Designing a minibinder for an Hsp90 ATPase activator domain

How can a small protein cover a greasy surface while accommodating the charged groups around it? That is the problem posed by this site on the Activator of Hsp90 ATPase homologue 1/2-like C-terminal domain-containing protein, from the Terrabacteria group. Its helices, strands and loops place methionines, leucines and aromatic rings beside arginines and acidic side chains.

Target sequence: MTSSPTIAIDQFFPYPPAHVWRALTDPGLLARWLMPNDFQLKVGHRFTFKGTPMPQVNFSGIVQCEVLNFEIERTLSYSWMDHSGENDLRSTVTWRLEPEGQGTHLFLEHSGFDPAHPLHQLSYRIMSGGWGRLVRQLAETLAADDNVPTSTDNK

Starting binder, 64 residues: MRKKARFSAAFLMFFLAFLENHGLEIDFENFKIDPEFFRKVEESGLSEREKEDAREALEILREQ

Folding the sequences together gives this model.
Amino acid sequence: MTSSPTIAIDQFFPYPPAHVWRALTDPGLLARWLMPNDFQLKVGHRFTFKGTPMPQVNFSGIVQCEVLNFEIERTLSYSWMDHSGENDLRSTVTWRLEPEGQGTHLFLEHSGFDPAHPLHQLSYRIMSGGWGRLVRQLAETLAADDNVPTSTDNK
Amino acid sequence: MRKKARFSAAFLMFFLAFLENHGLEIDFENFKIDPEFFRKVEESGLSEREKEDAREALEILREQ
């Protein structure tokens, strides 16, 4: 019996957990490195990520999400429901932050890929690499946001 | 397979990010799925597995 594959990525950021947390929970910052959205940090809040249509690829779709749980500056989990066509992905994205020195070690897990579903195996491999690039974009977003007052000024 | 596969615009963004993660330069403003792009993938530094995955994804995305 095969286990459900889980995308797992971790990355150190030289920023306090509050700074990294803002990039995960502020809709404007999320839109910079991930996708346009109407996220709100509230358990049960339903929101969407909307991919930007490209002129040469004529399709659209949204990822439907619901905030499942969170602990301020430590963990955030939401569902990731992509019901486009036969892909029909029903999954969960979980972010965890651990303080490390004066920085943060971020962990991402994306679970719920069905190993028996042929499109999910492809999606798992493609999205694993895609998340890798997106986490690097998160780093770029954090570097740019470093010039803006952060919650670290409140400590 | 029994039905034509379909992927979301969100998946497309992840796919392009996947290609960049493995060193392929993407011109997002002029991106299109055409013979030139398939050739670009084949001539890239992607591993054979990555090329197989990219070809499969491109074929599905093109046929949508």

All structures here are predicted, and every verdict on binding comes from scoring their interfaces, without measurement. Each trial mutates the incumbent, the best binder so far, and is compared with it.

Trial 1. Problem: What do A10I, in the loop before binder helix 1, and A17S, within that helix, do? Solution: Predicted affinity is lower. The pose shifts, and Ile10 reaches target Val63, Trp80 and Leu89, whereas Ala10 touched Met35. Ser17 loses alanine's contacts with target Gly130 and Arg133, and binder Ser8 loses its hydrogen bond to Asp82. The new hydrophobic contacts apparently cannot offset these losses.

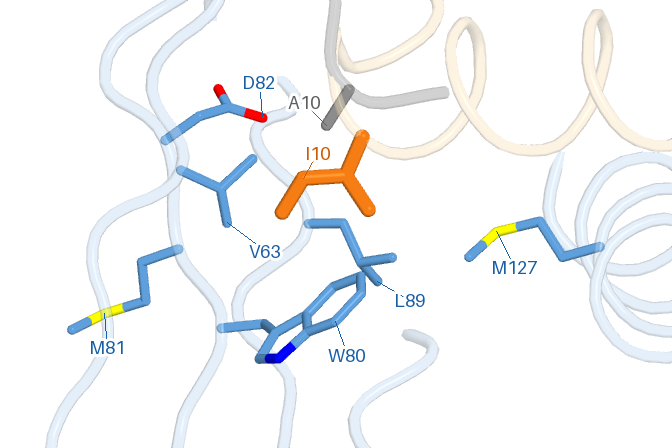
A10I near target Val63, Trp80 and Leu89, with the old side chain gray, the new one orange and target residues blue. These views use one predicted model apiece and draw its polar contacts as dashes; the text follows the consensus of the predictions, so the two can differ.

Trial 2. Problem: How does the binder fare with S8Y in the opening loop and M13F in helix 1? Solution: It ranks lower. Tyr8 trades serine's hydrogen bond to target Asp82 for one to His120, while Phe13 extends methionine's contact with target Met35 to Leu34 and Leu134. Binder Glu20 loses its salt bridge to Arg133. Broader contact alone evidently does not ensure a better fit.

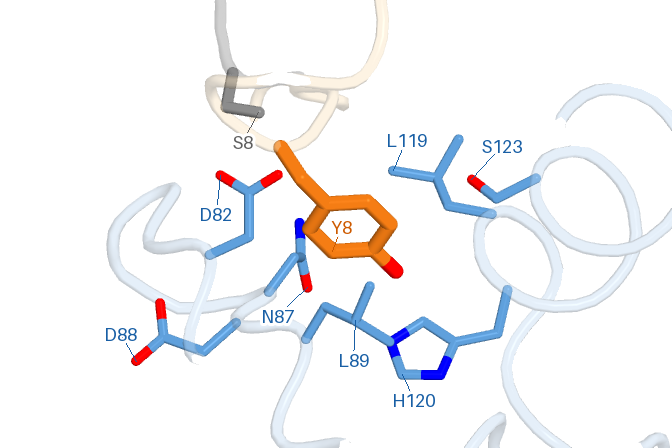
S8Y with target Asp82, Leu89 and His120.

Trial 3. Problem: What follows from replacing two loop lysines through K3N/K32E? Solution: The ranking is essentially unchanged, and the incumbent stays. Binder position 3 has no lasting target contact with either residue, and Glu32 gives up lysine's contact with target Gln56. Neither positive charge appears important here.

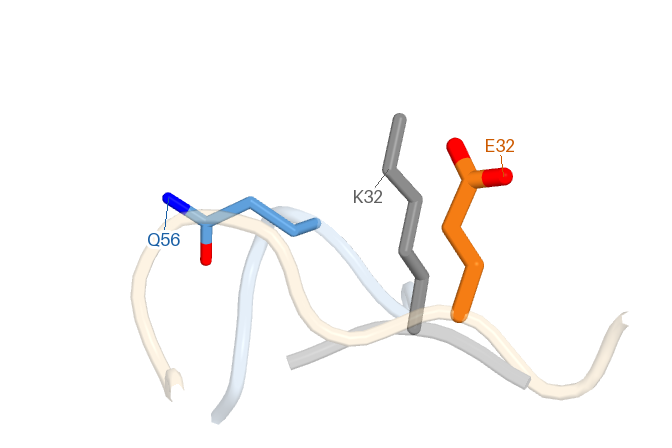
K32E beside target Gln56.

Trial 4. Problem: What is the effect of M1I at the N-terminus and A17V in helix 1? Solution: The pair is computed to be unfavorable. Binder residue 1 stays clear of the target. Val17 keeps target Arg133 but exchanges Gly130 for Leu134. Valine branches at its beta carbon, close to the backbone, which may suit this helical position poorly.

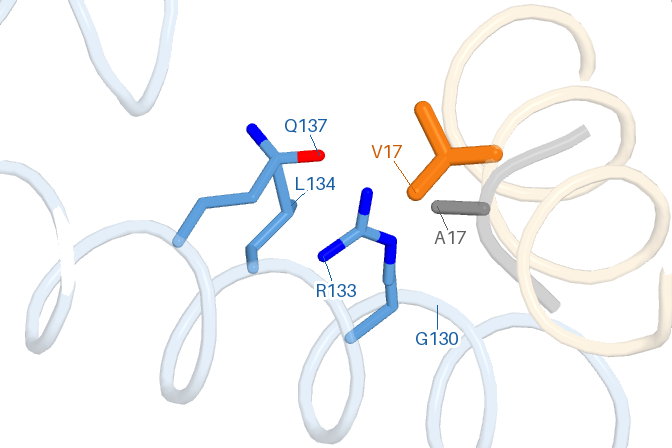
A17V with target Gly130, Arg133 and Leu134.

Trial 5. Problem: How do the adjacent helix mutations A17I/F18Q compare? Solution: The variant is inferior by the score. In a shifted pose, Ile17 meets target Leu134 instead of Gly130 and Arg133. Phe18 lay against target Ile126 and Gly129, but Gln18 only grazes Ile126 and Arg133. A polar amide probably covers this nonpolar patch less well than a ring.

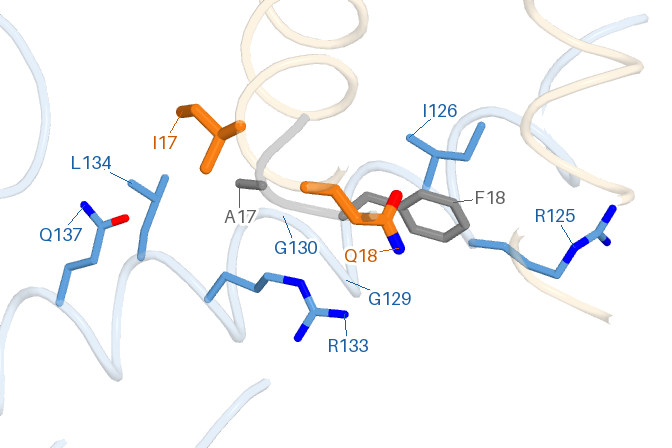
A17I/F18Q with target Ile126, Gly129, Arg133 and Leu134.

Trial 6. Problem: What happens with S8H in the loop and F14D in helix 1? Solution: Predicted affinity is far lower, and the binder cannot be placed reliably. In the incumbent, Ser8 hydrogen-bonds to target Asp82, and Phe14 nestles among target Trp80, Met127, Gly130, Trp131 and Leu134. Burying a carboxylate there should be costly, although histidine's share is unknown.

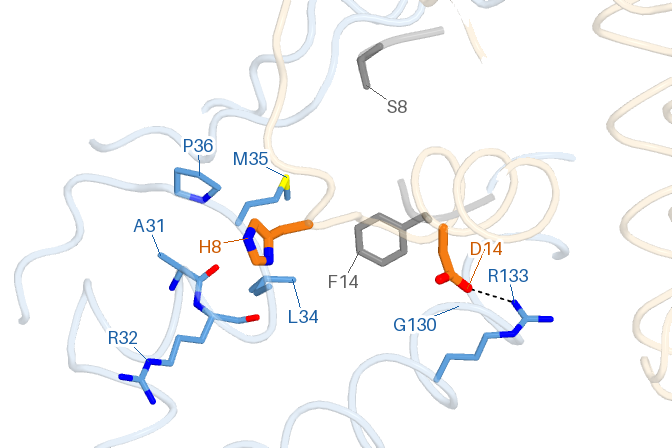
S8H/F14D with target Leu34, Met35, Gly130 and Arg133.

Trial 7. Problem: What comes of tyrosines in helix 1 and at the C-terminus, F15Y/Q64Y? Solution: The design ranks much lower. Tyr15 retains phenylalanine's contact with target Ile126, and Tyr64 meets Val57, whereas glutamine only brushed Phe59. Binder Leu12 and Leu16 lose target Val57 and Met54, respectively, suggesting that packing against this target loop is disturbed.

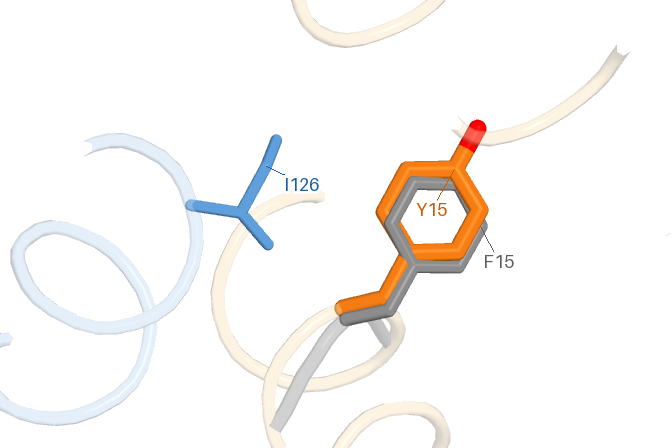
F15Y beside target Ile126.

Trial 8. Problem: How does the binder respond to aromatic loop residues from K32Y/I33F? Solution: The change is computed to be strongly unfavorable. Tyr32 touches target Gln56 as lysine did, and binder position 33 makes no persistent target contact before or after. The contacts do not explain the drop.

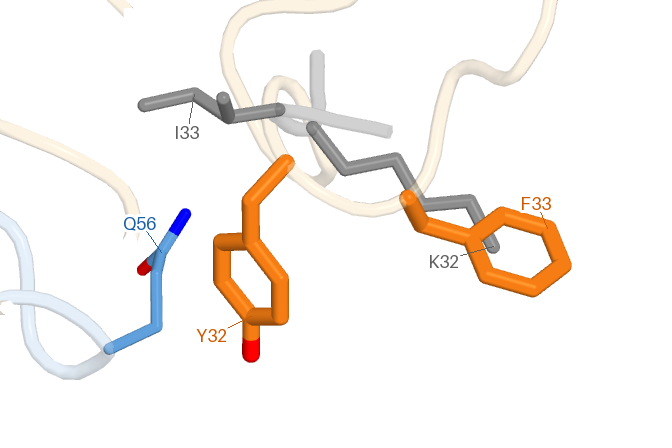
K32Y/I33F near target Gln56.

Trial 9. Problem: What results from L12D in helix 1 and F28I in a later loop? Solution: The variant is far inferior by the score, and its placement is uncertain. The incumbent's Leu12 and Phe28 cover target Val57 and Met54, respectively. Introducing charge and removing a ring could each weaken this hydrophobic patch.

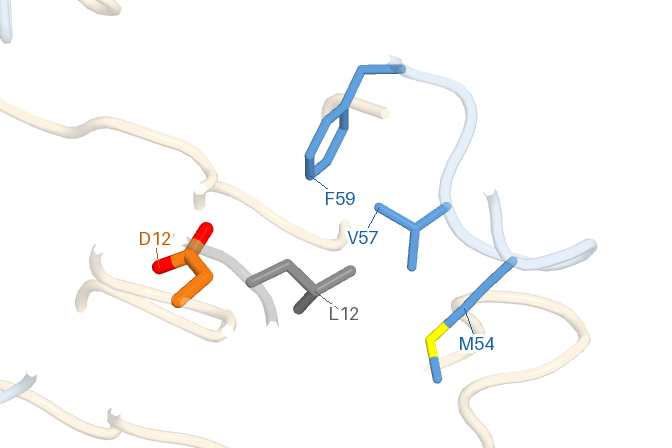
L12D with target Met54, Val57 and Phe59, the variant overlaid on the earlier pose.

Trial 10. Problem: What does M13F do when paired with the loop mutation S8P? Solution: Predicted affinity is higher, and this becomes the incumbent. Pro8 replaces serine's hydrogen bond with packing against target Asp82 and Leu89, while Phe13 again adds Leu34 and Leu134 to Met35. Binder Lys3 gains a salt bridge to Glu86, and the backbones of Arg6 and Ala9 bond to Asn87 and Asp82. Only position 8 differs from trial 2, so proline is preferred to tyrosine, perhaps because it stiffens the loop with little bulk.

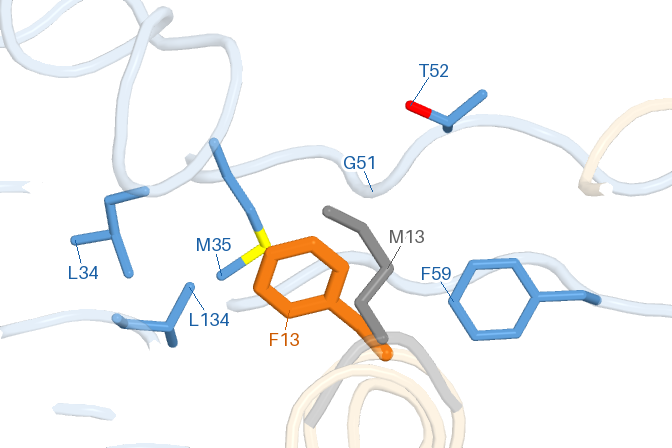
M13F with target Leu34, Met35 and Leu134.

Trial 11. Problem: Where do R6Y in the loop and F11Y at the start of helix 1 leave the design? Solution: It ranks far lower. Tyr6 touches target Ser84 but lacks Arg6's backbone bond to Asn87, and the salt bridge to target Glu86 disappears. Tyr11 keeps target Ser123 and Met127 while swapping Ile126 for Leu89. Its hydroxyl may be awkward in these largely nonpolar surroundings.

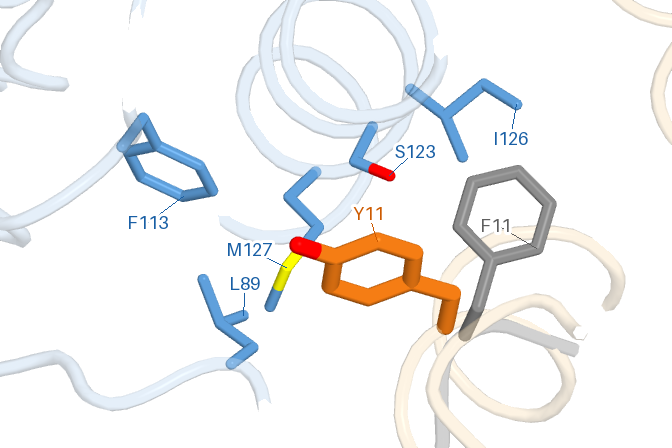
F11Y with target Leu89, Ser123, Ile126 and Met127.

Trial 12. Problem: What is the effect of shortening two loop side chains through F7V/N30A? Solution: Predicted affinity is much lower. Phe7 covered target Leu119 and Leu122 and made a backbone bond to Ser84, whereas Val7 only skims Asn87 and Leu119. Ala30 loses just a glancing contact with target Gln56, so the missing ring is the likelier cause.

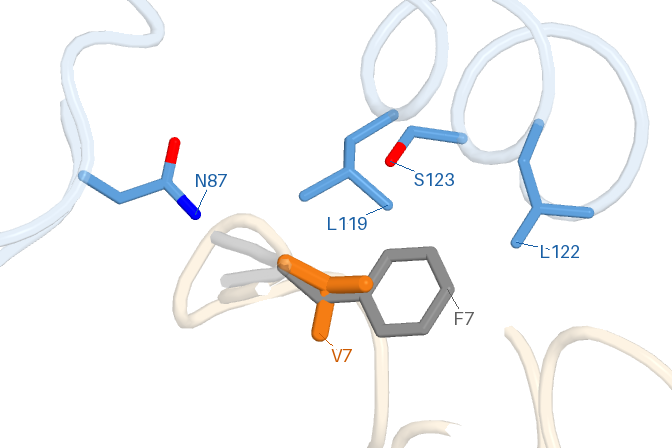
F7V with target Asn87, Leu119 and Leu122.

Trial 13. Problem: How does the binder take A5W in the loop and F18G in helix 1? Solution: The pair is computed to be very unfavorable. Trp5 meets target His117 and Pro118 instead of alanine's partner, Leu119. Gly18 abandons target Ile126 and Gly129 and scarcely reaches Gly130 and Arg133. Glycine removes hydrophobic cover and may also loosen the helix.

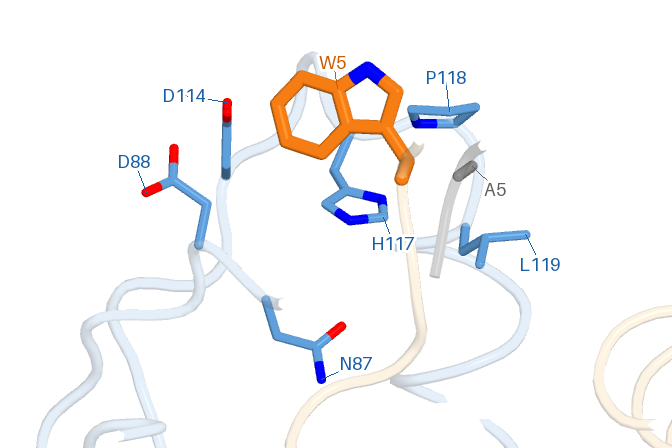
A5W with target His117, Pro118 and Leu119.

Trial 14. Problem: What follows from F14I in helix 1 and F31H in a later loop? Solution: The design is far inferior by the score, with no dependable binding geometry. Phe14 occupied the target pocket around Trp80 and Trp131, and Phe31 covered target Met54 and Val57. Isoleucine may underfill the pocket, and histidine is more polar, but their effects cannot be separated.

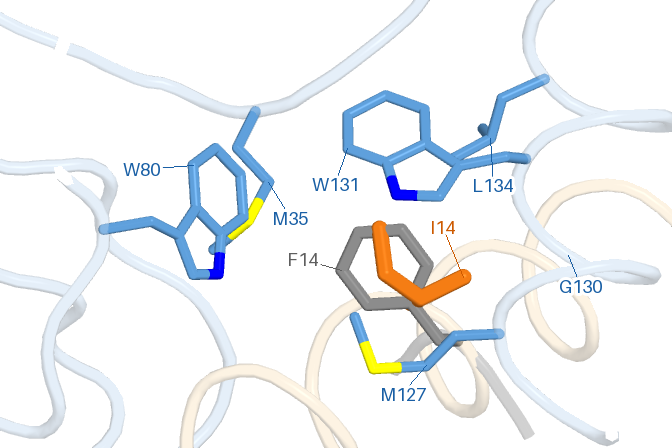
F14I with target Trp80, Met127, Trp131 and Leu134.

Trial 15. Problem: What happens when F15V/F18L puts aliphatic side chains in helix 1? Solution: The binder ranks much lower. Val15 still touches target Ile126, while Leu18 keeps Gly129 but loses Ile126. Hydrophobicity alone seems insufficient, as broad rings probably cover this target helix better.

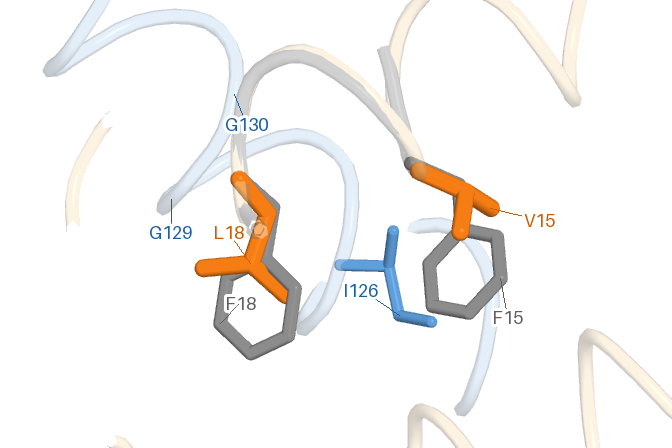
F15V/F18L with target Ile126, Gly129 and Gly130.

Trial 16. Problem: How do the helix mutations L12M/A17T fare? Solution: Predicted affinity is far lower. Met12 keeps leucine's target partners, Met54, Val57 and Phe59, and Thr17 keeps alanine's, now Gly130, Arg133 and Leu134. These contacts leave the result unexplained, though threonine's beta branch may be unwelcome, and binder Ala10 loses a backbone bond to Asp82.

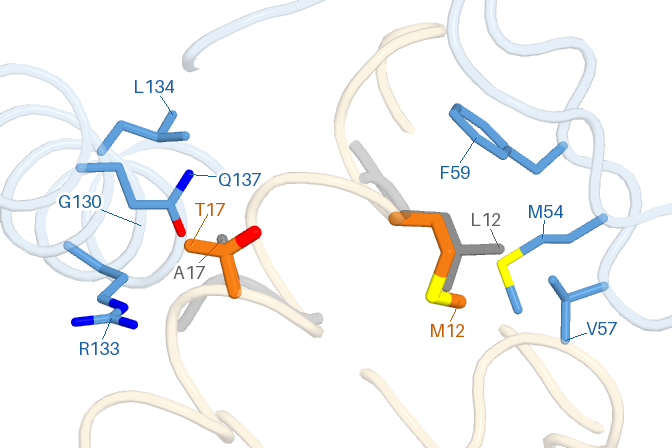
L12M/A17T with target Val57, Phe59, Gly130 and Leu134.

Trial 17. Problem: What does L12P/A17L do at the same positions? Solution: The variant is superior by the score and becomes the incumbent. Pro12 keeps target Val57 and Phe59 but releases Met54, and it sits in the first helical turn, where proline is often tolerated. Leu17 retains alanine's partners and may fill the space better without a beta branch. Binder Pro8 gains target Phe113 and Ser123, and Ala9 makes a backbone bond to Trp80. Neither mutation can be credited alone.

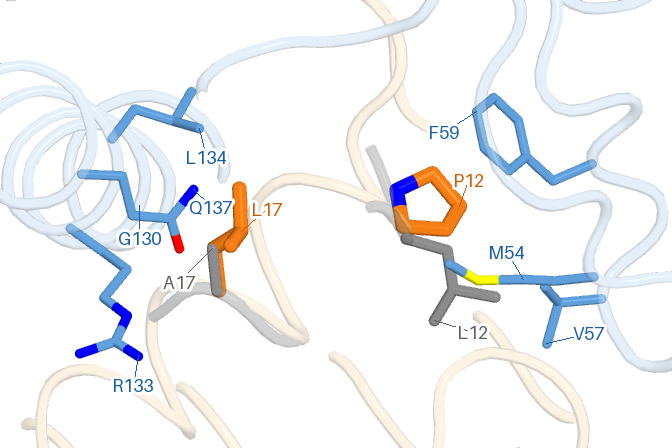
L12P/A17L with target Val57, Phe59, Gly130 and Leu134.

Trial 18. Problem: What results from combining the loop mutation A9R with F11Y? Solution: The change is computed to be strongly unfavorable. Arg9 loses alanine's backbone bond to target Trp80 and only brushes Asp82. Tyr11 keeps phenylalanine's contacts with target Ser123, Ile126 and Met127. Arginine may crowd the loop, but F11Y also accompanied the large drop in trial 11, so both are suspect.

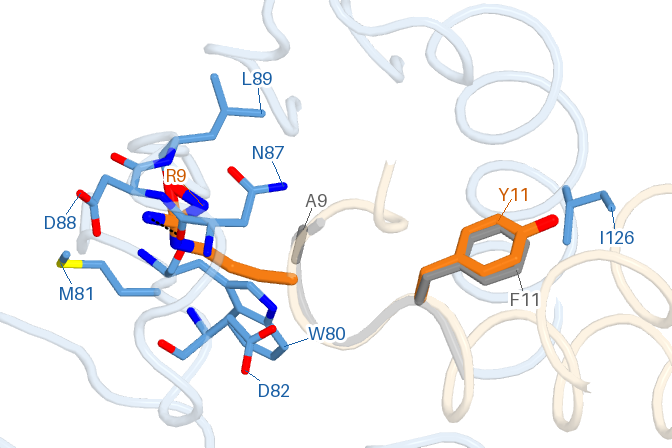
A9R/F11Y with target Trp80, Asp82, Leu89 and Ile126.

The best design comes from trial 17, carries S8P/L12P/M13F/A17L, and ranks far higher than the start, with a confidently predicted interface.

Final binder: MRKKARFPAAFPFFFLLFLENHGLEIDFENFKIDPEFFRKVEESGLSEREKEDAREALEILREQ

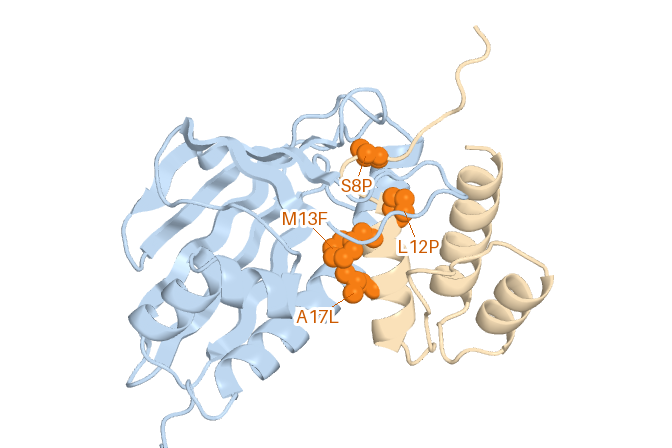
The final complex, with the target pale blue, the binder pale orange and side chains that differ from the start as orange spheres.

What does this target want? The predictions favor a hydrophobic binder helix rich in phenylalanine: Phe14 in the target's Trp80 and Trp131 pocket, Phe11, Phe15 and Phe18 around Ile126, and Phe13 against Met35 and Leu134. They favor Leu17 near target Gly130, compact Pro8, Ala9 and Pro12 leading into the helix, Phe7 over target Leu119 and Leu122, and Phe28 and Phe31 on the loop bearing Met54 and Val57. At the rim, binder Glu20 and Asp53 pair with target Arg133 and Arg125, though neither is mutated in these trials.

Since mutations come in pairs, individual preferences remain inferences. The predictions argue against aspartate at binder positions 12 and 14, smaller replacements for the interface phenylalanines, tyrosine at 8, 11 or 15, arginine at 9, and serine or beta-branched residues at 17.